The target is a bacterial polymer-forming cytoskeletal protein.

Target sequence: MRIKSEDITIISETSSLEGKLKMPGDVIIMGSFKGSIISRTLEIFKDGKAFGSIEAENVTIAGHFEGELACSGLLTIAKTGTVKGRVAYVALSVERGGLLDAEIFQLESTDTKLIPFDRKKPHTEK

Starting minibinder sequence: SPPPKFTKEQREAIIEFRNAIDNMYKDGSKISSGELKQNMLKFKKILADHGVPTKGMTSLQMLDKLEELKKQQ

The two are predicted to dock like this:
Amino acid sequence: MRIKSEDITIISETSSLEGKLKMPGDVIIMGSFKGSIISRTLEIFKDGKAFGSIEAENVTIAGHFEGELACSGLLTIAKTGTVKGRVAYVALSVERGGLLDAEIFQLESTDTKLIPFDRKKPHTEK
Amino acid sequence: SPPPKFTKEQREAIIEFRNAIDNMYKDGSKISSGELKQNMLKFKKILADHGVPTKGMTSLQMLDKLEELKKQQ
């Protein structure tokens, strides 16, 4: 895949944006954002701030987030990060110094709880 | 087949970006959004060339992975 600038959206440190972002790729907040974001990744840099709702696979918070966050992969709260509100995650990592002040809900990563007893067929590959 | 080695230029780019991130945390120095985008695009290509999918990686995750691979060389 050729990496294009359209796959990465950056709200610069001097910018303040309010609205809805639906991006297939990466979103990075260096400034301020208010509203909703749906993206593959979401990253809030140290001085970045976001308020509202976020849905993403992997999220790294080194700045400040408040609102509702749904992370279908790894949520990382860096040593300078603050997350408040409500957070749904599959995997969570909070670095020393990071603040998670939220209602938390761990999401199930798979629908297969038990494989039925069909030993005549080989189990499928992952 | 063995993964390709990082070029000197690639290794320098990884070090420079780590330093820029560290300085930003230390004293609030800034990375322009243009420079950040250029580095992220470069890093995505480097990782892809090393067989590492970058779909779903944040910039800090990519940097950590690049440093891990650099140590293995």

All structures described here, and the effect of every sequence change, come from computational prediction rather than measurement.

The first mutant is I31->V + K44->T. The binder's I31, in a loop, only grazes target M30, while K44, in helix 2, lies against target I8 and forms a salt bridge with D26. This mutant is predicted to bind much more weakly than the starting design, which remains the baseline. No reliable complex is obtained. Threonine is too short and uncharged to keep the salt bridge, a plausible cost, although I31->V may contribute.

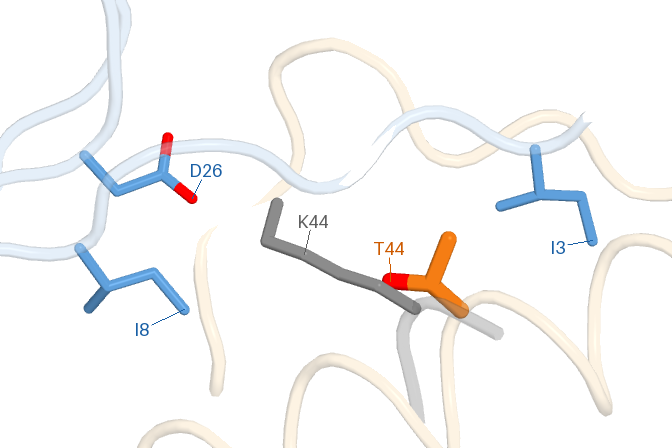
Close-up of K44->T near target I3, I8 and D26, with the old side chain in gray, the new one in orange and target residues in blue. Dashes in these pictures mark polar contacts in a single prediction; a bond that most other predictions lack is treated as absent in the text.

In L36->E + S59->E, the helix 2 leucine being replaced sits among target I10, I28, M30 and F45. The serine, in helix 3, hydrogen-bonds to target E43 through both backbone and side chain. The calculation strongly disfavors the pair and cannot place the binder with confidence. Either replacement could be responsible, since one would bring a carboxylate into a hydrophobic patch and the other would put one beside an acidic residue.

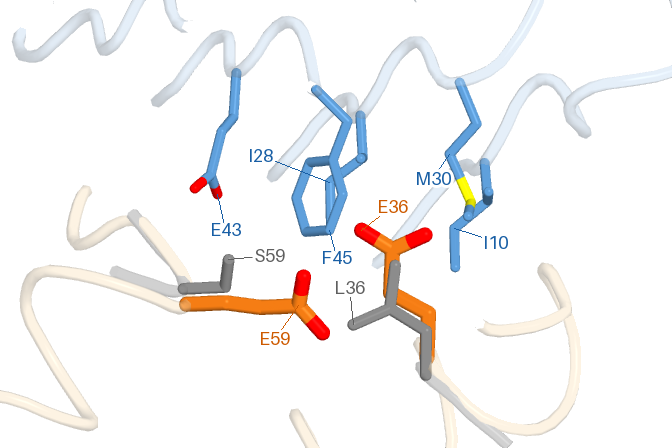
L36->E + S59->E laid onto the earlier design's pose, with target I10, I28, M30, E43 and F45.

Y25->F + S59->R changes the same serine along with a helix 1 tyrosine that rests on target K46 and A62. Predicted binding is far weaker, again without a trustworthy arrangement of the chains. Arginine complements target E43 in charge, but may be too large to take over the serine's close hydrogen bonding. The loss of the tyrosine hydroxyl is an equally untested explanation.

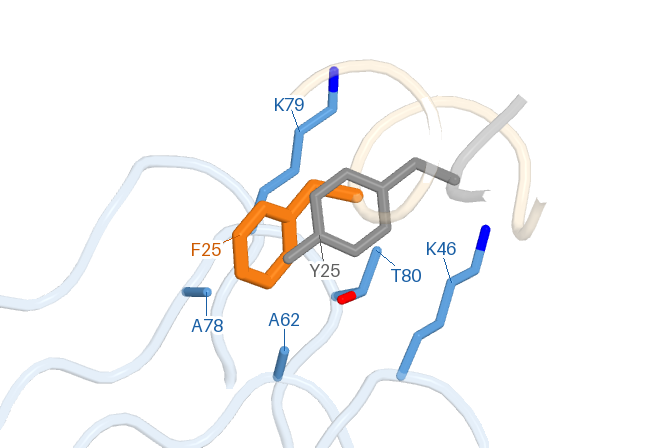
Y25->F beside target K46, A62, A78, K79 and T80.

P53->D replaces a binder loop proline that has no persistent contact with the target. The mutant is predicted to bind more tightly and becomes the baseline. The aspartate makes no lasting contact either. Elsewhere, binder Y25 gains packing against target T60 and A78 and a backbone hydrogen bond to T80, while binder T58 loses its hold on target T60 and binder L60 its backbone hydrogen bond to target E43. Removing the proline may let the loop settle differently, but the contacts offer no direct explanation.

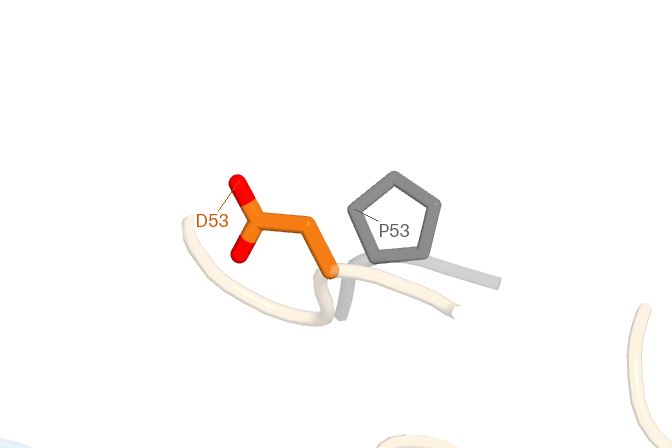
P53->D, with no target residue close enough to be drawn.

L60->A shortens a helix 3 leucine that now only brushes target E43, T60 and T76. The calculation finds essentially no difference, and the baseline is kept. Alanine stays in light contact with target E43, and binder L41 picks up target S5. The leucine side chain appears to contribute little.

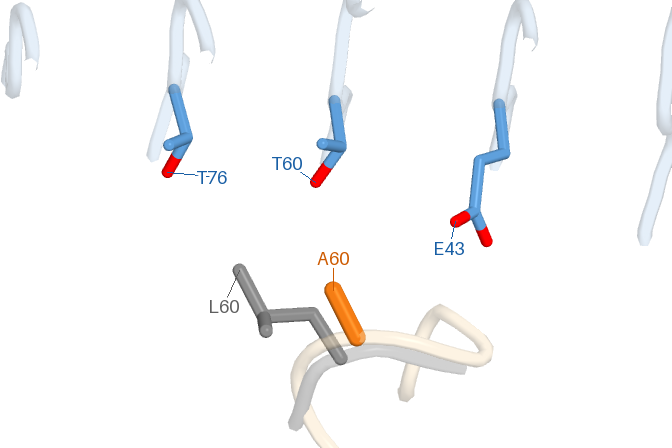
L60->A with target E43, T60 and T76.

The loop threonine replaced in T54->S makes only a glancing contact with target E6. Predicted binding is about the same, so the replacement is not kept. Serine has no regular partner. Binder T58 recovers its contacts with target T60, while binder Y25 gives up those it had gained with P53->D, suggesting that these contacts can be exchanged at little cost.

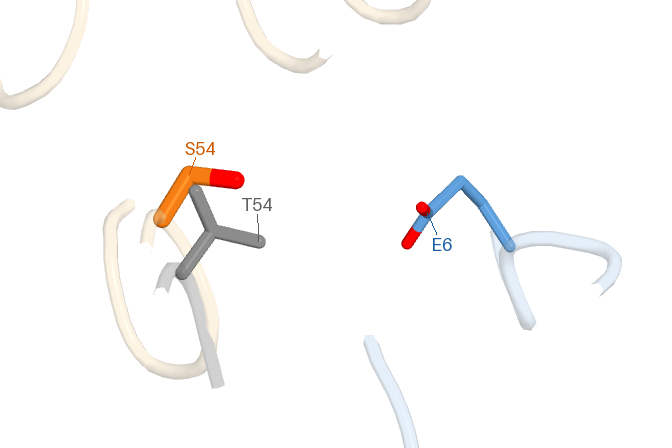
T54->S near target E6.

G56->E adds a side chain to a loop glycine whose backbone hydrogen-bonds to target N58. This mutant is predicted to bind more weakly. The hydrogen bond survives and the glutamate lies against target R40 and E57, while binder T58 shifts from target T41 toward V59 and T60. Repulsion between the new carboxylate and target E57 is the likely penalty.

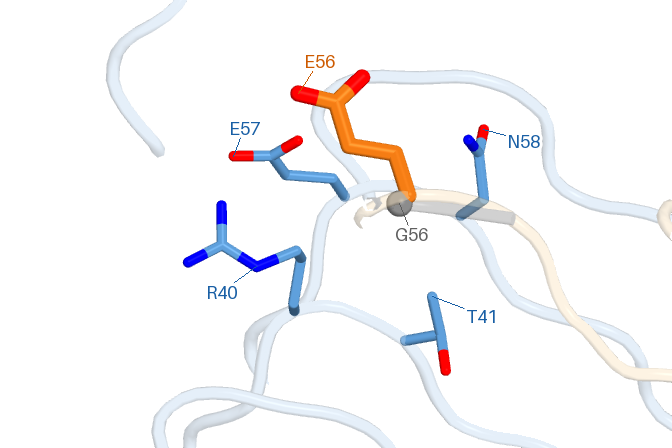
G56->E among target R40, T41, E57 and N58.

G56->Y puts an aromatic ring at the same position, where the glycine offers only its backbone bond to target N58. The calculation neither favors nor disfavors it, and glycine stays. Tyrosine keeps that bond and also rests on target R40 and E57. Because this larger, neutral residue fits, the glutamate's problem was probably charge rather than size. The added packing brings no evident gain.

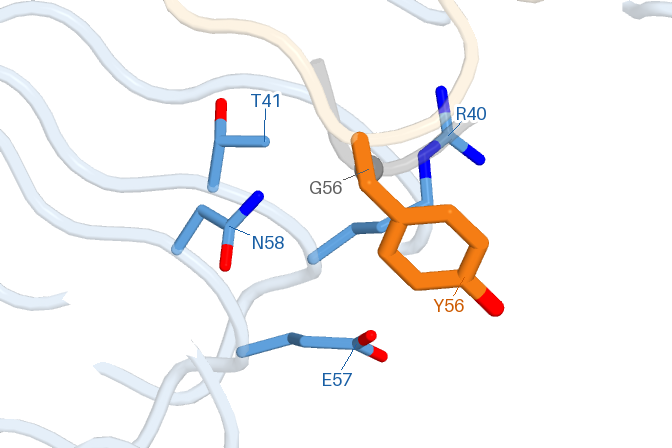
G56->Y among target R40, T41, E57 and N58.

T58->K + Q61->S alters a loop threonine that contacts target T41, E43 and N58, and a helix 3 glutamine that leans on target N58. Much weaker binding is predicted, and no dependable complex emerges. A long lysine may not fit where the compact threonine meets the target's strands, but its effect cannot be separated from that of shortening the glutamine.

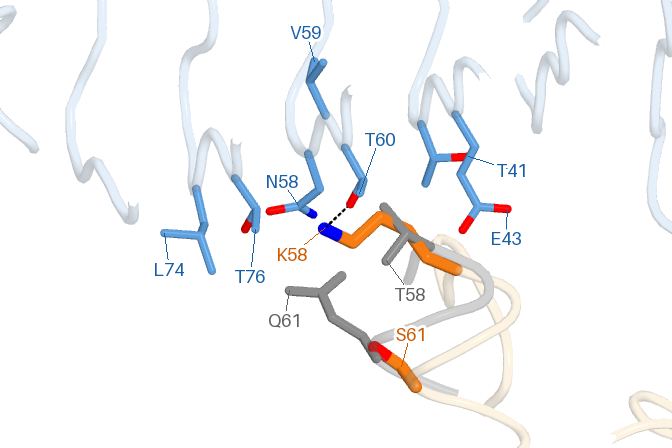
T58->K + Q61->S with target T41, E43, N58, V59, T60, L74 and T76.

K44->R keeps the positive charge of the lysine that contacts target I8 and pairs with D26. It is disfavored by the calculation. Arginine retains both interactions, but binder K37 loses a hydrogen bond to the backbone of target I8, and binder Y25 loses its contacts with target T60 and T80. The broader guanidinium group may displace the binder a little, so charge alone does not seem sufficient here.

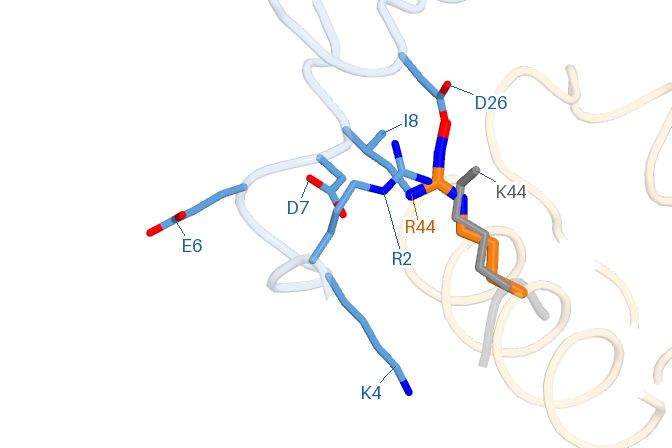
K44->R with target R2, K4, E6, D7, I8 and D26.

T58->Q + S59->Y enlarges both the threonine lying on target T41, E43 and N58 and the serine bonded to E43. The result is weaker predicted binding. Glutamine hydrogen-bonds to target T60 and the backbone of L42, and tyrosine packs against target E43 and F45, but the serine's hydrogen bonds are gone. The new contacts may not make up for them, though either replacement could carry the cost.

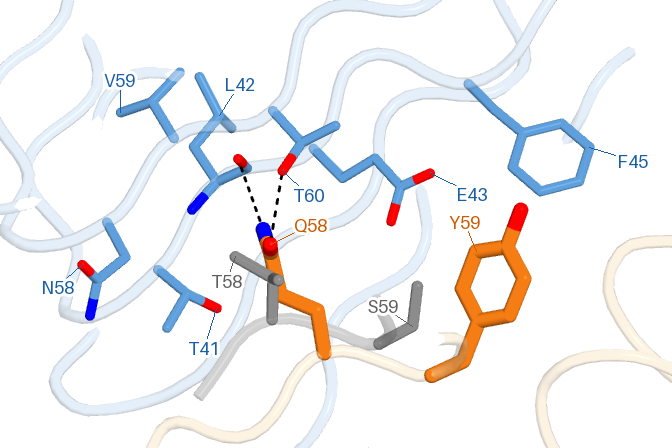
T58->Q + S59->Y with target T41, L42, E43, F45, N58, V59 and T60.

L60->A + Q61->N trims two neighbors in helix 3: the leucine at the fringe of target E43, T60 and T76, and the glutamine on target N58. The calculation favors this mutant, and both replacements enter the baseline. A60 forms a backbone hydrogen bond to target E43 and packs against T60, while the asparagine only skims target N58 and T60. Binder T58 regains its hydrogen bond to target T60, as binder Y25 withdraws from target T60 and A78. Smaller side chains may let the helix sit closer. Since L60->A alone was neutral, the gain seems to need Q61->N, by itself or in combination.

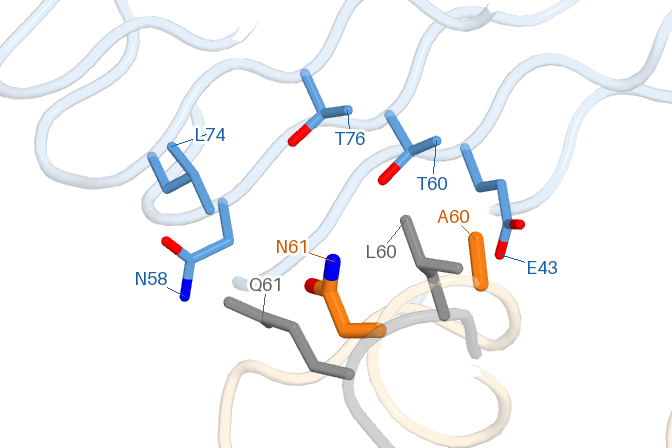
L60->A + Q61->N with target E43, N58, T60, L74 and T76.

In Y25->H + M57->N, the binder's tyrosine starts out against target K46 and T80, and its loop methionine is in marginal contact with target D26 and T41. The mutant is expected to bind more weakly. Histidine touches target A62 and makes a backbone hydrogen bond to T80, while the asparagine remains as peripheral as the methionine. Binder K55 also comes near the like-charged target R40. Lost packing on target K46 may matter, but neither replacement is tested alone.

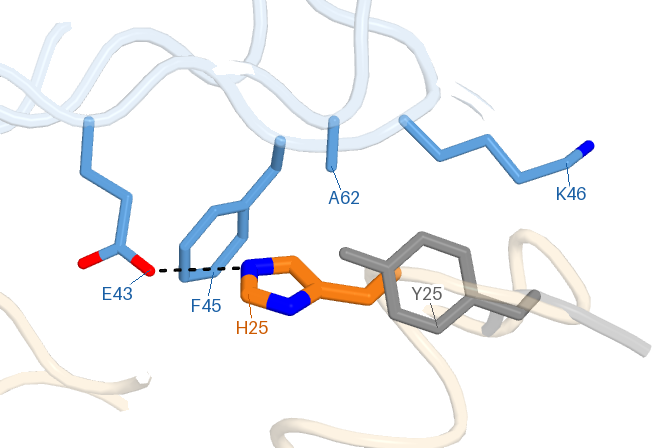
Y25->H with target E43, F45, K46 and A62, the old binder laid onto the new pose.

S33->A + L41->K concerns helix 2, where the serine lies against target I10 and the leucine against target I8. Predicted binding is effectively unchanged, and neither replacement is adopted. Alanine preserves the contact with target I10, lysine makes little contact with I8, and binder K37 recovers its hydrogen bond to the target's I8 backbone. Unless the effects cancel, neither the serine hydroxyl nor the leucine is essential.

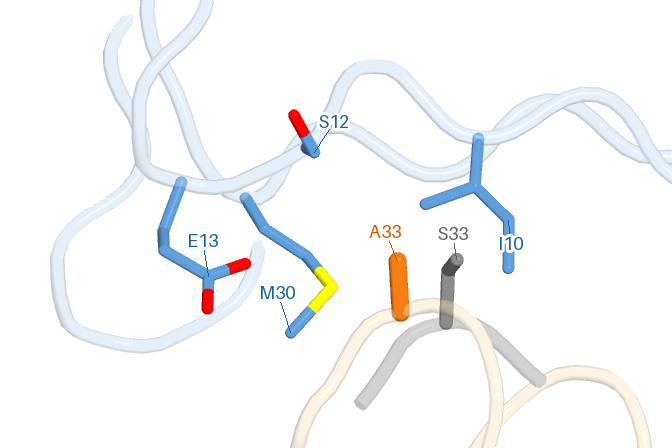
S33->A near target I10, S12, E13 and M30.

Y25->N + M57->L returns to the tyrosine on target K46 and T80 and the methionine at the edge of target D26 and T41. It is strongly disfavored by the calculation. Asparagine touches target K46 and hydrogen-bonds to its backbone but does not reach T80, and leucine remains peripheral. As with histidine, the smaller residue may provide too little packing surface, although position 57 has again changed alongside it.

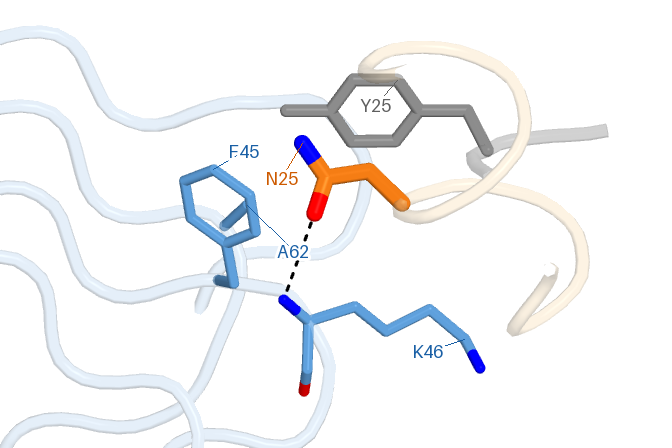
Y25->N with target F45, K46 and A62, the old binder laid onto the new pose.

S59->D changes only the serine that bonds to target E43 through backbone and side chain. A large drop in binding is predicted. The backbone bond remains, but a carboxylate now faces the target's glutamate in place of a hydroxyl donor, and binder A60 loses its own backbone bond to that residue. Repulsion probably adds to the loss of the hydroxyl, which every replacement tried at this position removes.

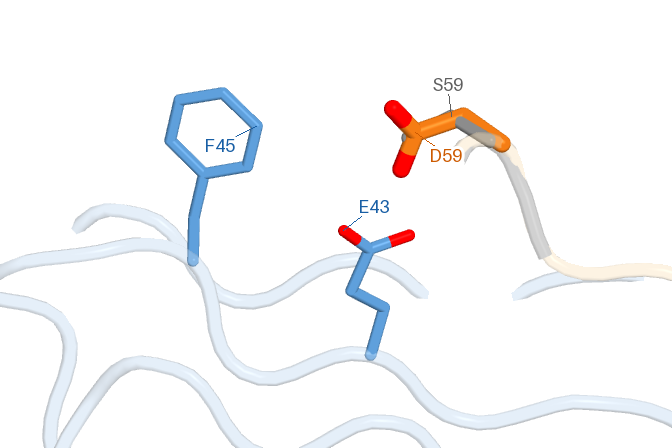
S59->D beside target E43 and F45.

S33->Y replaces the small helix 2 residue that abuts target I10. The binder is predicted to bind far more weakly and can no longer be positioned reliably. Given that alanine was tolerated, the likely cause is a lack of room for the ring.

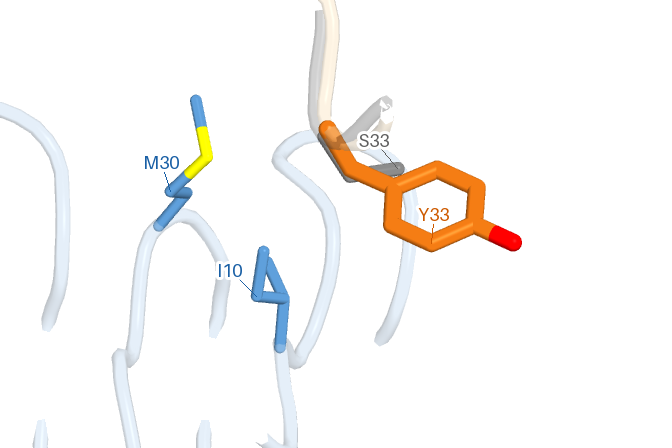
S33->Y near target I10 and M30.

K30->H + T58->S combines a loop lysine that has no stable partner in the baseline with the threonine that packs on target T41, E43 and T60 and hydrogen-bonds to T60. The calculation disfavors it by a wide margin. Histidine reaches target E13, but serine keeps only faint contact with the threonine's partners, and binder A60 loses its bond to target E43. The threonine's methyl group may help seat this segment, though the histidine cannot be excluded as a cause.

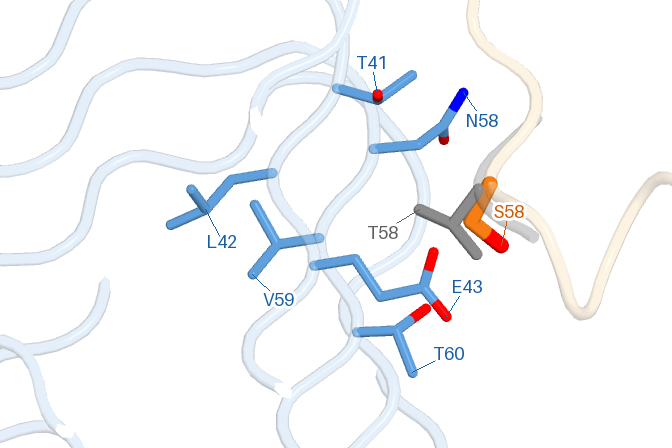
T58->S with target T41, L42, E43, N58, V59 and T60.

K42->L + D64->E replaces residues in helices 2 and 3, neither of which touches the target consistently. Tighter binding is predicted, and the mutant becomes the baseline. The new side chains also stay clear of the target, and the only added contact is between binder M40 and target D26. Leucine and glutamate both suit helices and might steady the fold, but the contacts do not explain the gain or assign it to either.

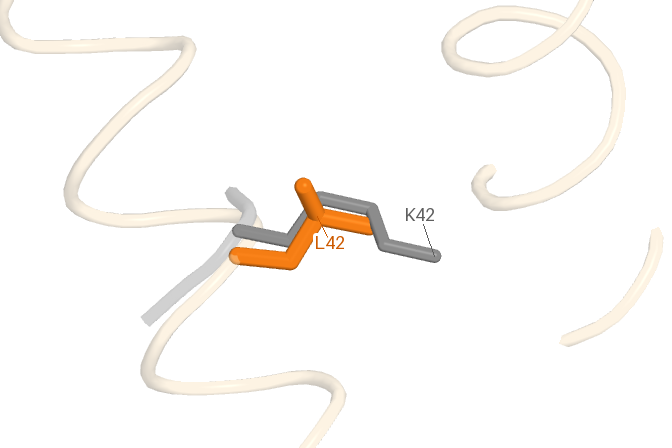
K42->L, with no target residue near enough to be drawn.

The best design therefore carries P53->D + L60->A + Q61->N + K42->L + D64->E. It is predicted to bind much more tightly than the starting design, with a confidently modelled interface.

Final sequence: SPPPKFTKEQREAIIEFRNAIDNMYKDGSKISSGELKQNMLLFKKILADHGVDTKGMTSANMLEKLEELKKQQ

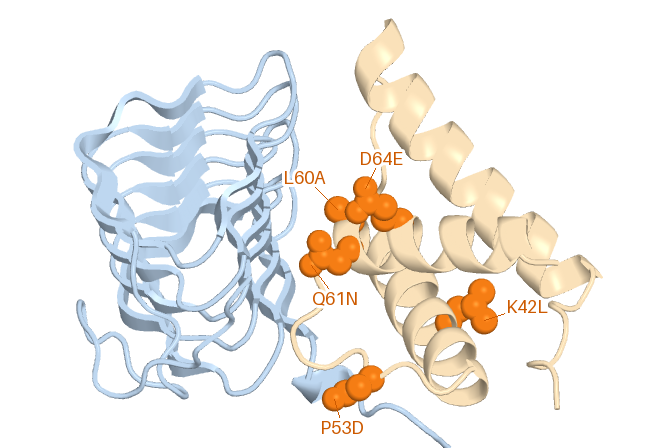
The whole final complex, with the target in pale blue, the binder in pale orange and the side chains that differ from the start as orange spheres.

For this target, the predictions favor a binder that covers a hydrophobic surface and makes precise polar contacts beside it. Binder L36 and M40 between them cover target I8, I10, I28, M30 and F45, with I21, M24 and I31 also gathered on F45. A small residue, serine or alanine, suits binder position 33 against target I10. Lysine is preferred to arginine at position 44, opposite target D26, and tyrosine appears best at position 25, near target K46 and T80, although it was only changed in double mutants.

The polar contacts center on binder residues 56 to 60. The calculations favor a backbone hydrogen bond from position 56 to target N58, a threonine at 58 bonded to target T60, and a serine at 59 bonded to target E43, followed by the compact A60 and N61. They disfavor acidic side chains facing target E43 or E57 and bulk at position 33, and probably also charge within the hydrophobic patch. Positions outside the interface remain worth varying, since predicted gains came from there as well, whereas adding a contact was often not enough.